The target is an archaeal 4Fe-4S dicluster domain protein, from a family known for carrying iron-sulfur clusters. The binder is a nanobody, numbered sequentially along its chain.

Target sequence: MVTGVDDVGLENCIYCGACFRYCSLNAYKELDGMELKALVAAVARIARRGFRPEKDMQVKELLDRCTLQGDCDRVCPAMVRPFLRNKAAKKKIEEAGVCD

Starting nanobody: QVQLAESGGGLVQAGGSLRLSCAASGRTSSLSSMGWFRQAPGKERDFVAGIPWYPEATYYADSVKGRFTITRDNYKNTLYLQMDSLKPEDTAVYYCKGSWYDYYYGTMLYVWGQGTLVTVSS

The two are predicted to dock like this:
């Protein structure tokens, strides 16, 4: 039995976009399914590999809408912790010196 | 808190069917999402199917769509995976996973079952 932080990482994500589509703040309701999939992939890449100001500013603008409410974990069918993904990506952006 | 136990695995010929069960026990009213994963010999554990807390919907890995059906019986606190049209590449240990919000820790926690082996012979 495993409790706490799940070690089944982002590699099990199926890129369904549910974590953004069903955001409790409706912050992403104008994005279509392809845009949501791209956002998931881009945020995951930033979380793993870091922020590239010349390429990732649009992703940062979208990610800034996330207030880390945590409900995204409840809508994730693969339970890969999109909350932690978003939090890690925000930290990478902060480390790169691009702050709100 | 919550414990999960899988059953229903076994040996089956290609084209056959099996139904896996995952019985939840303990404080099951706090369970939110549940799903199935599998791990083939020498490979990493992969998502198979899941039922999130919200919305009321089912999700499947592409490799099993149309062949596998996930259902959840909240009266029996049991998650099911009906596996039809089985192929040798479906051979794996199948794991049940569940999540719940732990009020004491203020975070989502996760639990795995111990797994049930499915072998599909050609």
């Amino acid at each position: 039995m495993v409790t706490g932080v799940d070690d089944v990482g982002l590699e099990n994500c199926i890129y369904c976009g549910a974590c953004f589509r069903y955001c409790s703040l409706n912050a992403y309701k104008e994005l279509d399914g392809m845009e949501l999939k791209a956002l998931v992939a881009a945020v995951a890449r930033i979380a793993r590999r870091g922020f590239r100001p010349e390429k990732d500013m649009q992703v940062k603008e979208l990610l800034d809408r996330c207030t880390l409410q945590g409900d995204c974990d409840r809508v994730c069918p693969a339970m890969v912790r999109p909350f932690l993904r978003n939090k890690a990506a925000k930290k990478k952006i902060e480390e790169a010196g691009v702050c709100d | 808190q919550v414990q999960l136990a899988e059953s229903g695995g076994g040996l089956v010929q290609a084209g056959g069917s099996l139904r896996l069960s995952c019985a939840a026990s303990g404080r099951t009213s706090s369970l939110s999402s549940m799903g199935w994963f599998r791990q083939a010999p020498g490979k990493e554990r992969d998502f198979v199917a899941g039922i999130p807390w919200y919305p009321e919907a089912t999700y499947y890995a592409d490799s099993v769509k149309g062949r596998f059906t996930i259902t959840r019986d909240n009266y029996k606190n049991t998650l099911y995976l009906q596996m039809d049209s089985l192929k040798p590449e479906d051979t794996a240990v199948y794991y049940c996973k569940g999540s719940w919000y732990d009020y004491y820790y203020g975070t989502m926690l996760y639990v795995w079952g111990q797994g049930t082996l499915v072998t599909v012979s050609s």

The site combines target helix residues, including N12, Y22, R74 and V75, with loop residues such as I14, P77 and M79. Each effect below reflects how a predicted interface scores, so structures and outcomes alike are computed, not measured. Every round mutates the template, the best design so far.

## Round 1

Q: In the binder's CDR2, P52 rests against target V75 and P77, while A57 has no steady contact. What does P52->I/A57->E do?

A: It scores above the start and becomes the template. I52 keeps both hydrophobic partners, while E57 forms a salt bridge with target R21 and hydrogen-bonds to target Y22. The longer reach of glutamate may explain the gain, though neither mutation is tested alone.

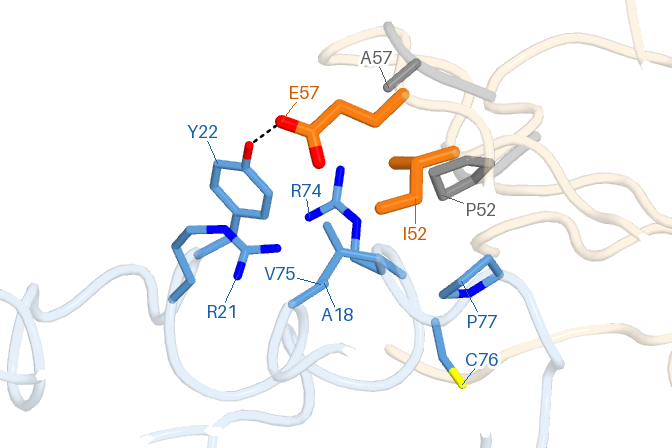
P52->I/A57->E near target R21, Y22, V75 and P77, with old side chains gray, new ones orange and target residues blue. The close-ups each come from a single predicted structure, whose polar contacts are dashed; the text goes by what most predictions agree on, which may be fewer bonds.

## Round 2

Q: Binder G50 in CDR2 grazes target P77. K97 in CDR3 pairs with target D6 and touches M79, hydrogen-bonding to its backbone. How does G50->E/K97->R fare?

A: It scores far below the template, with no reliable binding arrangement predicted. Glutamate may not fit beside P77, or arginine may upset lysine's contacts.

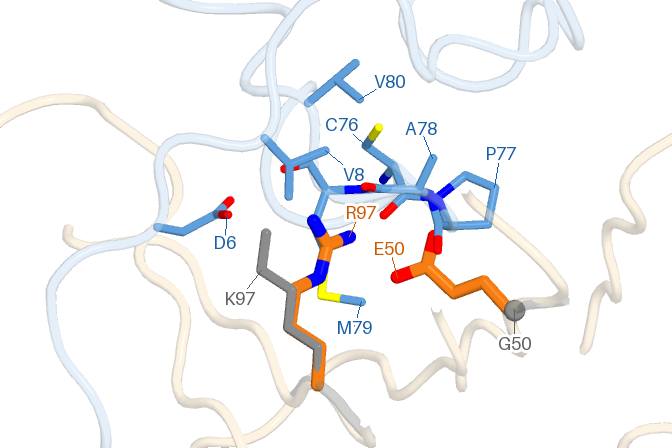
G50->E/K97->R laid onto the template's pose, near target D6, P77 and M79.

## Round 3

Q: In CDR1, binder S32 lies against target R74, and S33 touches M79 and hydrogen-bonds to the C76 backbone. What follows from S32->D/S33->A?

A: The pair scores above the template and is carried forward. D32 adds a salt bridge to R74, plausibly outweighing the hydrogen bond that A33 gives up. Binder E57 also loses its bridge to R21.

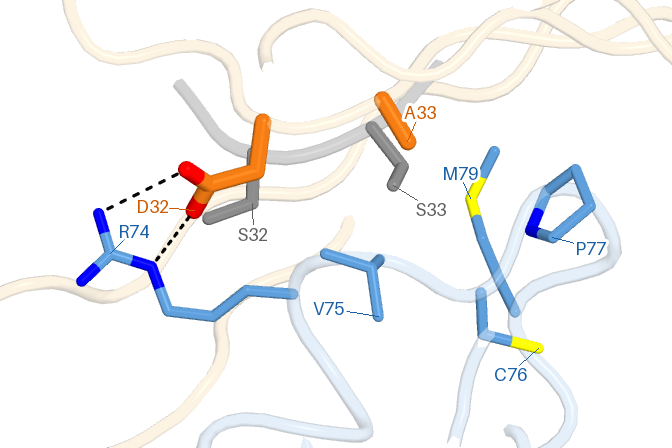
S32->D/S33->A near target R74, C76 and M79.

## Round 4

Q: Binder D32 now pairs with target R74, and G35, also in CDR1, brushes M79. What about D32->N/G35->D?

A: This scores far below the template, and the model cannot place it confidently. Asparagine removes a charge, while aspartate may crowd a nonpolar spot. Either could be responsible.

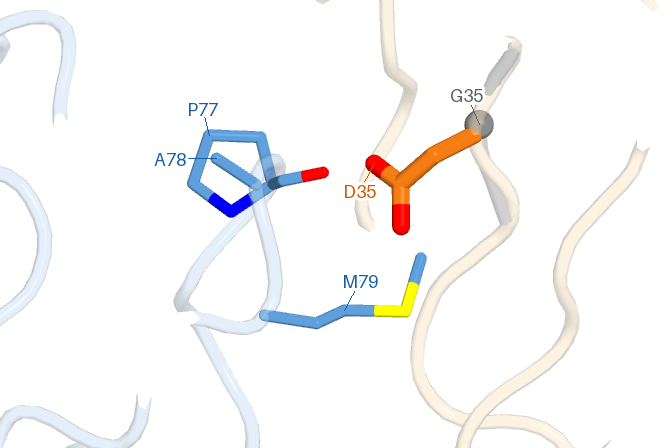
G35->D laid onto the template's pose, near target P77, A78 and M79.

## Round 5

Q: At the same binder positions, facing target R74 and M79, how does D32->K/G35->S compare?

A: It too scores far below the template, without a dependable pose. Lysine could repel R74, and even serine may be too large at 35.

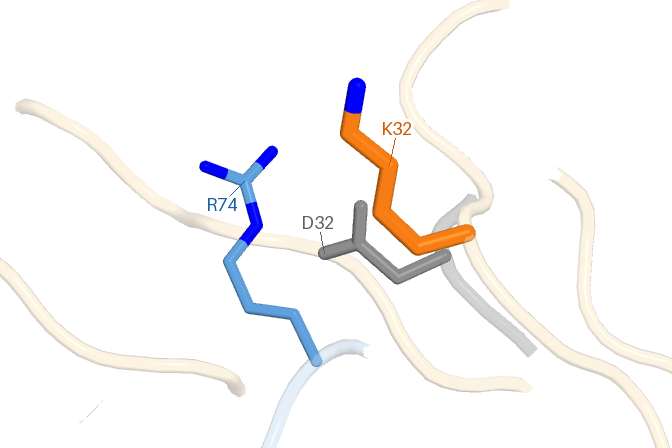
D32->K laid onto the template's pose, beside target R74.

## Round 6

Q: Binder P55 in CDR2 leans on target Y22, and L109 in CDR3 on V2. What does P55->G/L109->Y do?

A: The variant scores below the template. Neither new residue holds a steady contact, and glycine may also loosen the loop that proline stiffened.

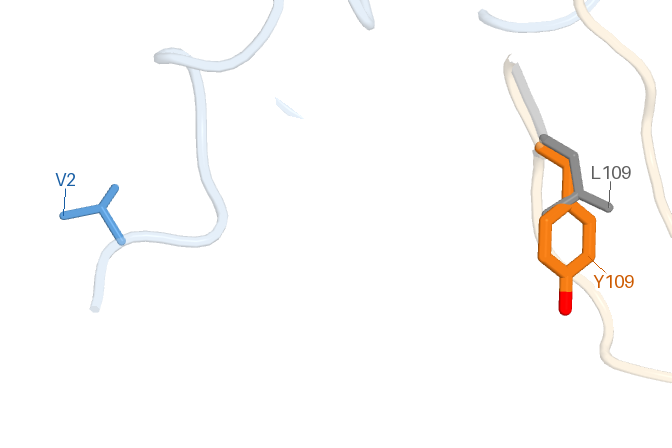
L109->Y near target V2.

## Round 7

Q: Binder Y54 in CDR2 only skims target V75, and G106 in CDR3 has no steady partner. How does Y54->R/G106->R fare?

A: It scores above the template and replaces it. R54 sits near the like-charged target R74, and R106 makes no lasting contact, so the contacts do not explain the gain.

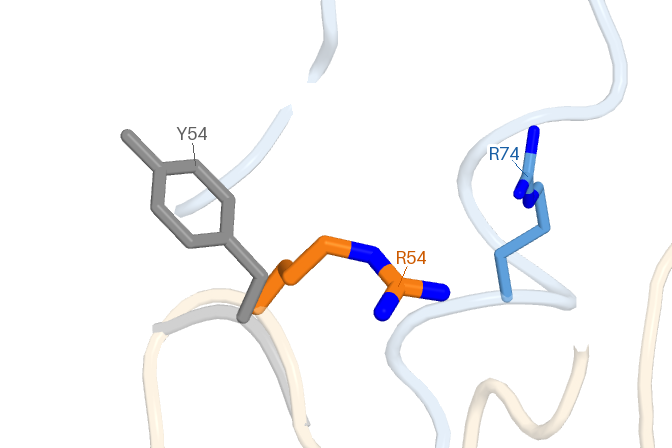
Y54->R beside target R74.

## Round 8

Q: In CDR3, binder T107 has no steady contact and L109 meets target V2. What happens with T107->S/L109->Q?

A: The design scores about level with the template, which stays. Neither new residue engages the target steadily, suggesting that leucine's contact with V2 is dispensable.

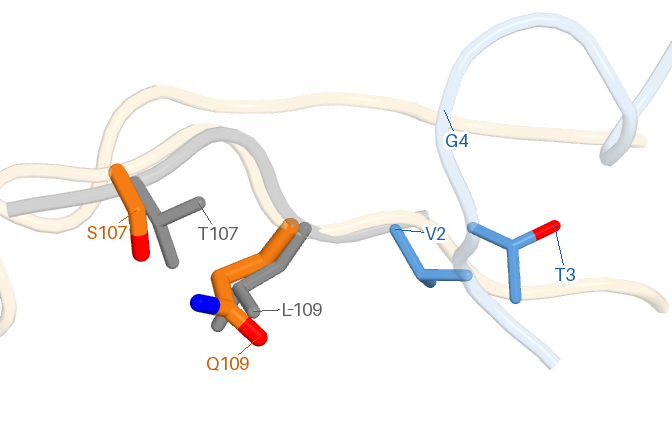
T107->S/L109->Q near target V2, T3 and G4.

## Round 9

Q: Binder S99 in CDR3 lies against target M79, while T107 lacks a steady partner. What about S99->G/T107->S?

A: It scores about the same, so the template is unchanged. G99 and S107 only brush M79 and target R81, respectively. Binder A33 moves against M79, perhaps compensating, while binder Y110 loses its hydrogen bond to R81.

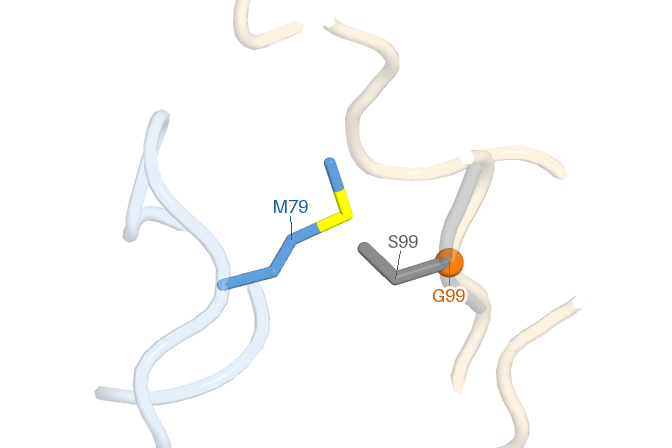
S99->G beside target M79.

## Round 10

Q: Binder D32 bridges to target R74, and Y59 in CDR2 covers I14, C16 and P77. What does D32->Y/Y59->F do?

A: It scores below the template. F59 keeps those contacts and adds target A18, while Y32 touches R74 without a salt bridge. That missing charge is a likely cost, though binder F47 also loses hold of target N12.

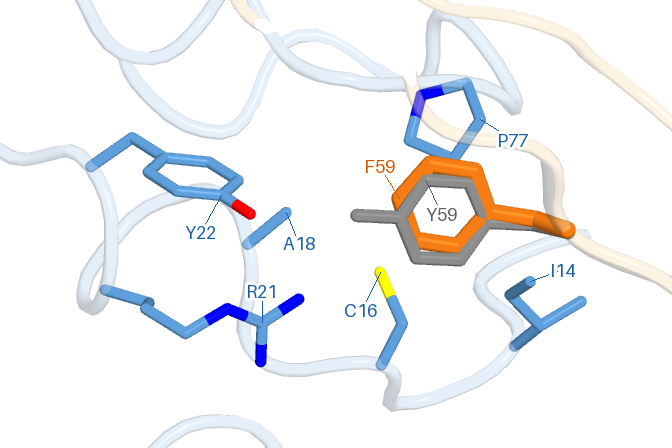
Y59->F among target I14, C16, A18 and P77.

## Round 11

Q: Binder D32 pairs with target R74, whereas Y105 in CDR3 has no steady contact. How does D32->P/Y105->K compare?

A: This pair scores below the template. P32 still touches R74, and K105 finds no partner. The lost salt bridge is again a suspect, although proline may also reshape CDR1.

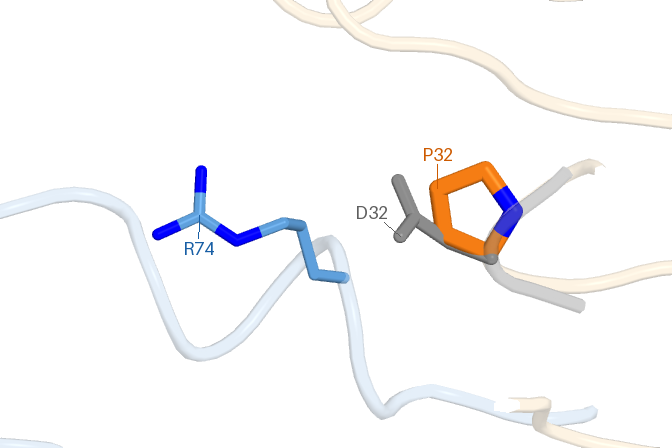
D32->P beside target R74.

## Round 12

Q: Binder G50 grazes target P77, and L109 rests on V2. What follows from G50->L/L109->Y?

A: It scores far below the template, and its placement is uncertain. Y109 accompanied a smaller drop in round 6, which points toward leucine at 50. Since leucine is uncharged, size may be the problem there.

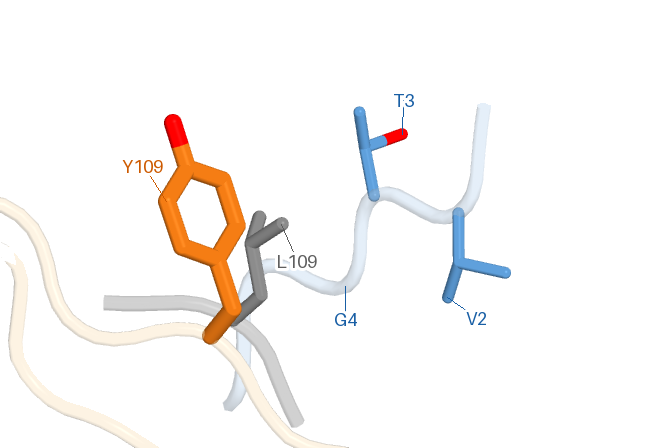
L109->Y laid onto the template's pose, near target V2, T3 and G4.

## Round 13

Q: With binder D32 paired to target R74 and G50 skimming P77, what does D32->Q/G50->D do?

A: The result scores far below the template, with no trustworthy complex predicted. Glutamine cannot form the salt bridge, but other neutral residues at 32 allowed a pose in rounds 10 and 11, so crowding at 50 seems the larger problem.

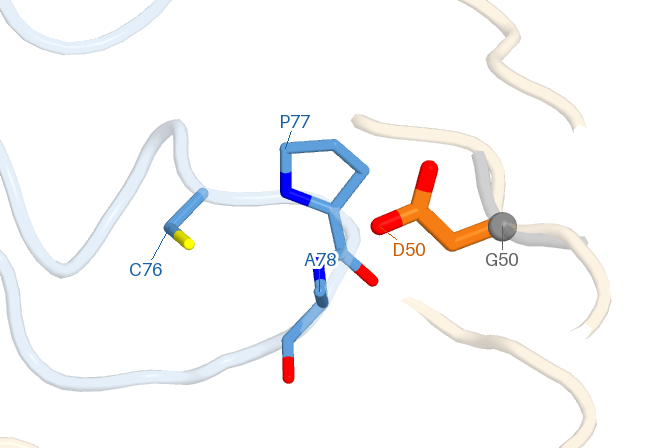
G50->D laid onto the template's pose, near target C76, P77 and A78.

## Round 14

Q: Binder E57 lies against target Y22 and hydrogen-bonds to it, while L109 touches V2. How does E57->D/L109->F fare?

A: It scores below the template. The shorter D57 keeps the hydrogen bond but loses the packing, and F109 leaves V2. Binder Y103 and Y110 also lose hydrogen bonds to target R74 and R81, so the cost may be shared.

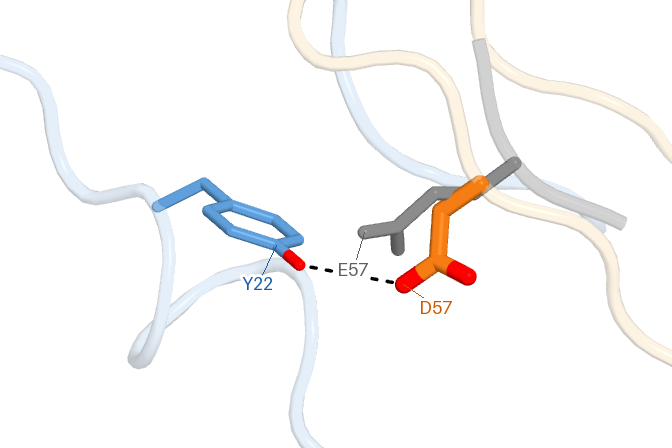
E57->D beside target Y22.

## Round 15

Q: In CDR3, binder S99 meets target M79, and M108 lies across D73 and R74. What about S99->I/M108->R?

A: The variant scores below the template. I99 still touches M79. R108 gains a salt bridge with target D71 but brings positive charge close to R74, which loses its bridge to binder D32. That exchange may be unfavorable.

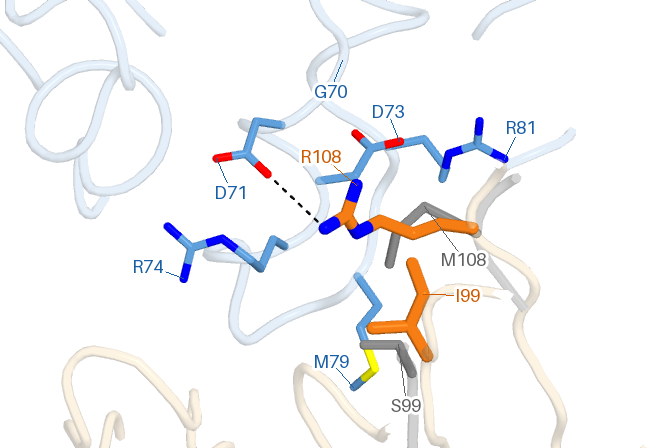
S99->I/M108->R near target D71, D73, R74 and M79.

## Round 16

Q: Binder G35 brushes target M79, and Y110 in CDR3 contacts M79 and R81, hydrogen-bonding to the latter. What does G35->L/Y110->H do?

A: It scores far below the template and yields no convincing pose. Histidine may not replace tyrosine's contacts, but every substitution at 35 has accompanied this result, suggesting little room there.

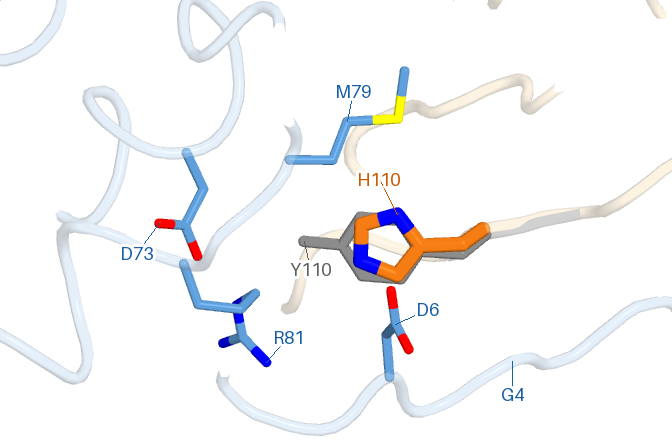
Y110->H laid onto the template's pose, near target M79 and R81.

## Round 17

Q: Binder P55 rests on target Y22, and L109 on V2. How does P55->W/L109->F compare?

A: It scores below the template. W55 keeps Y22 and adds target V75, while F109 has no steady contact. Proline's shape may matter more than added surface, or an aromatic residue at 109 may be unhelpful.

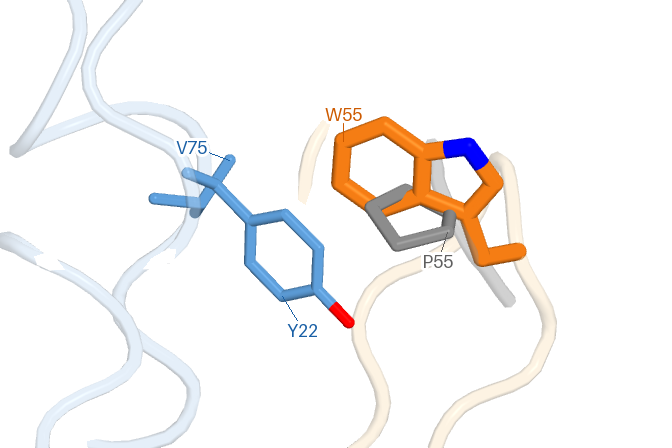
P55->W near target Y22 and V75.

## What the target wants

The best design comes from round 7 and scores far above the start, with a confidently predicted interface. It carries S32->D/S33->A/P52->I/Y54->R/A57->E/G106->R.

Final nanobody: QVQLAESGGGLVQAGGSLRLSCAASGRTSSLDAMGWFRQAPGKERDFVAGIIWRPEETYYADSVKGRFTITRDNYKNTLYLQMDSLKPEDTAVYYCKGSWYDYYYRTMLYVWGQGTLVTVSS

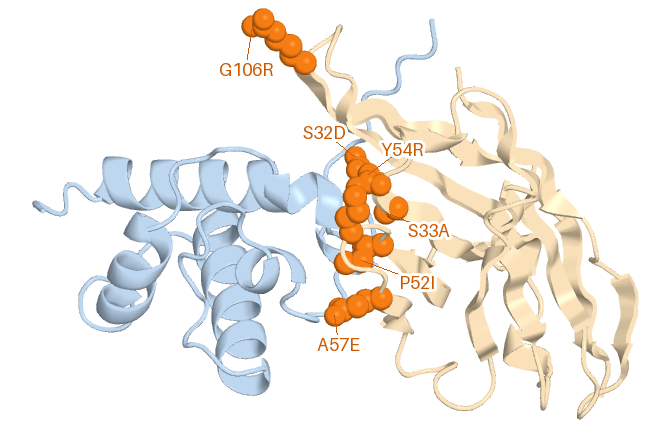
The final complex, with the target pale blue, the binder pale orange and side chains that differ from the start as orange spheres.

The predictions favor an acidic residue at binder position 32 facing target R74, which binder Y101, Y103 and M108 also contact. They favor hydrophobic cover for target I14, V75, P77 and A78, shared among binder F37, F47, I52 and Y59, and proline at 55 and glutamate at 57 against target Y22. Binder K97, S99 and Y110 surround target M79, while the backbone at R45 and F47 hydrogen-bonds to target N12. The arginines at 54 and 106 accompany an unexplained gain.

The predictions argue against replacing binder G35 or G50, removing the charge at 32, or placing arginine at 108 or an aromatic residue at 109. Small or polar replacements at 99, 107 and 109 appear tolerated. All mutations come in pairs, so these preferences for individual positions remain inferences.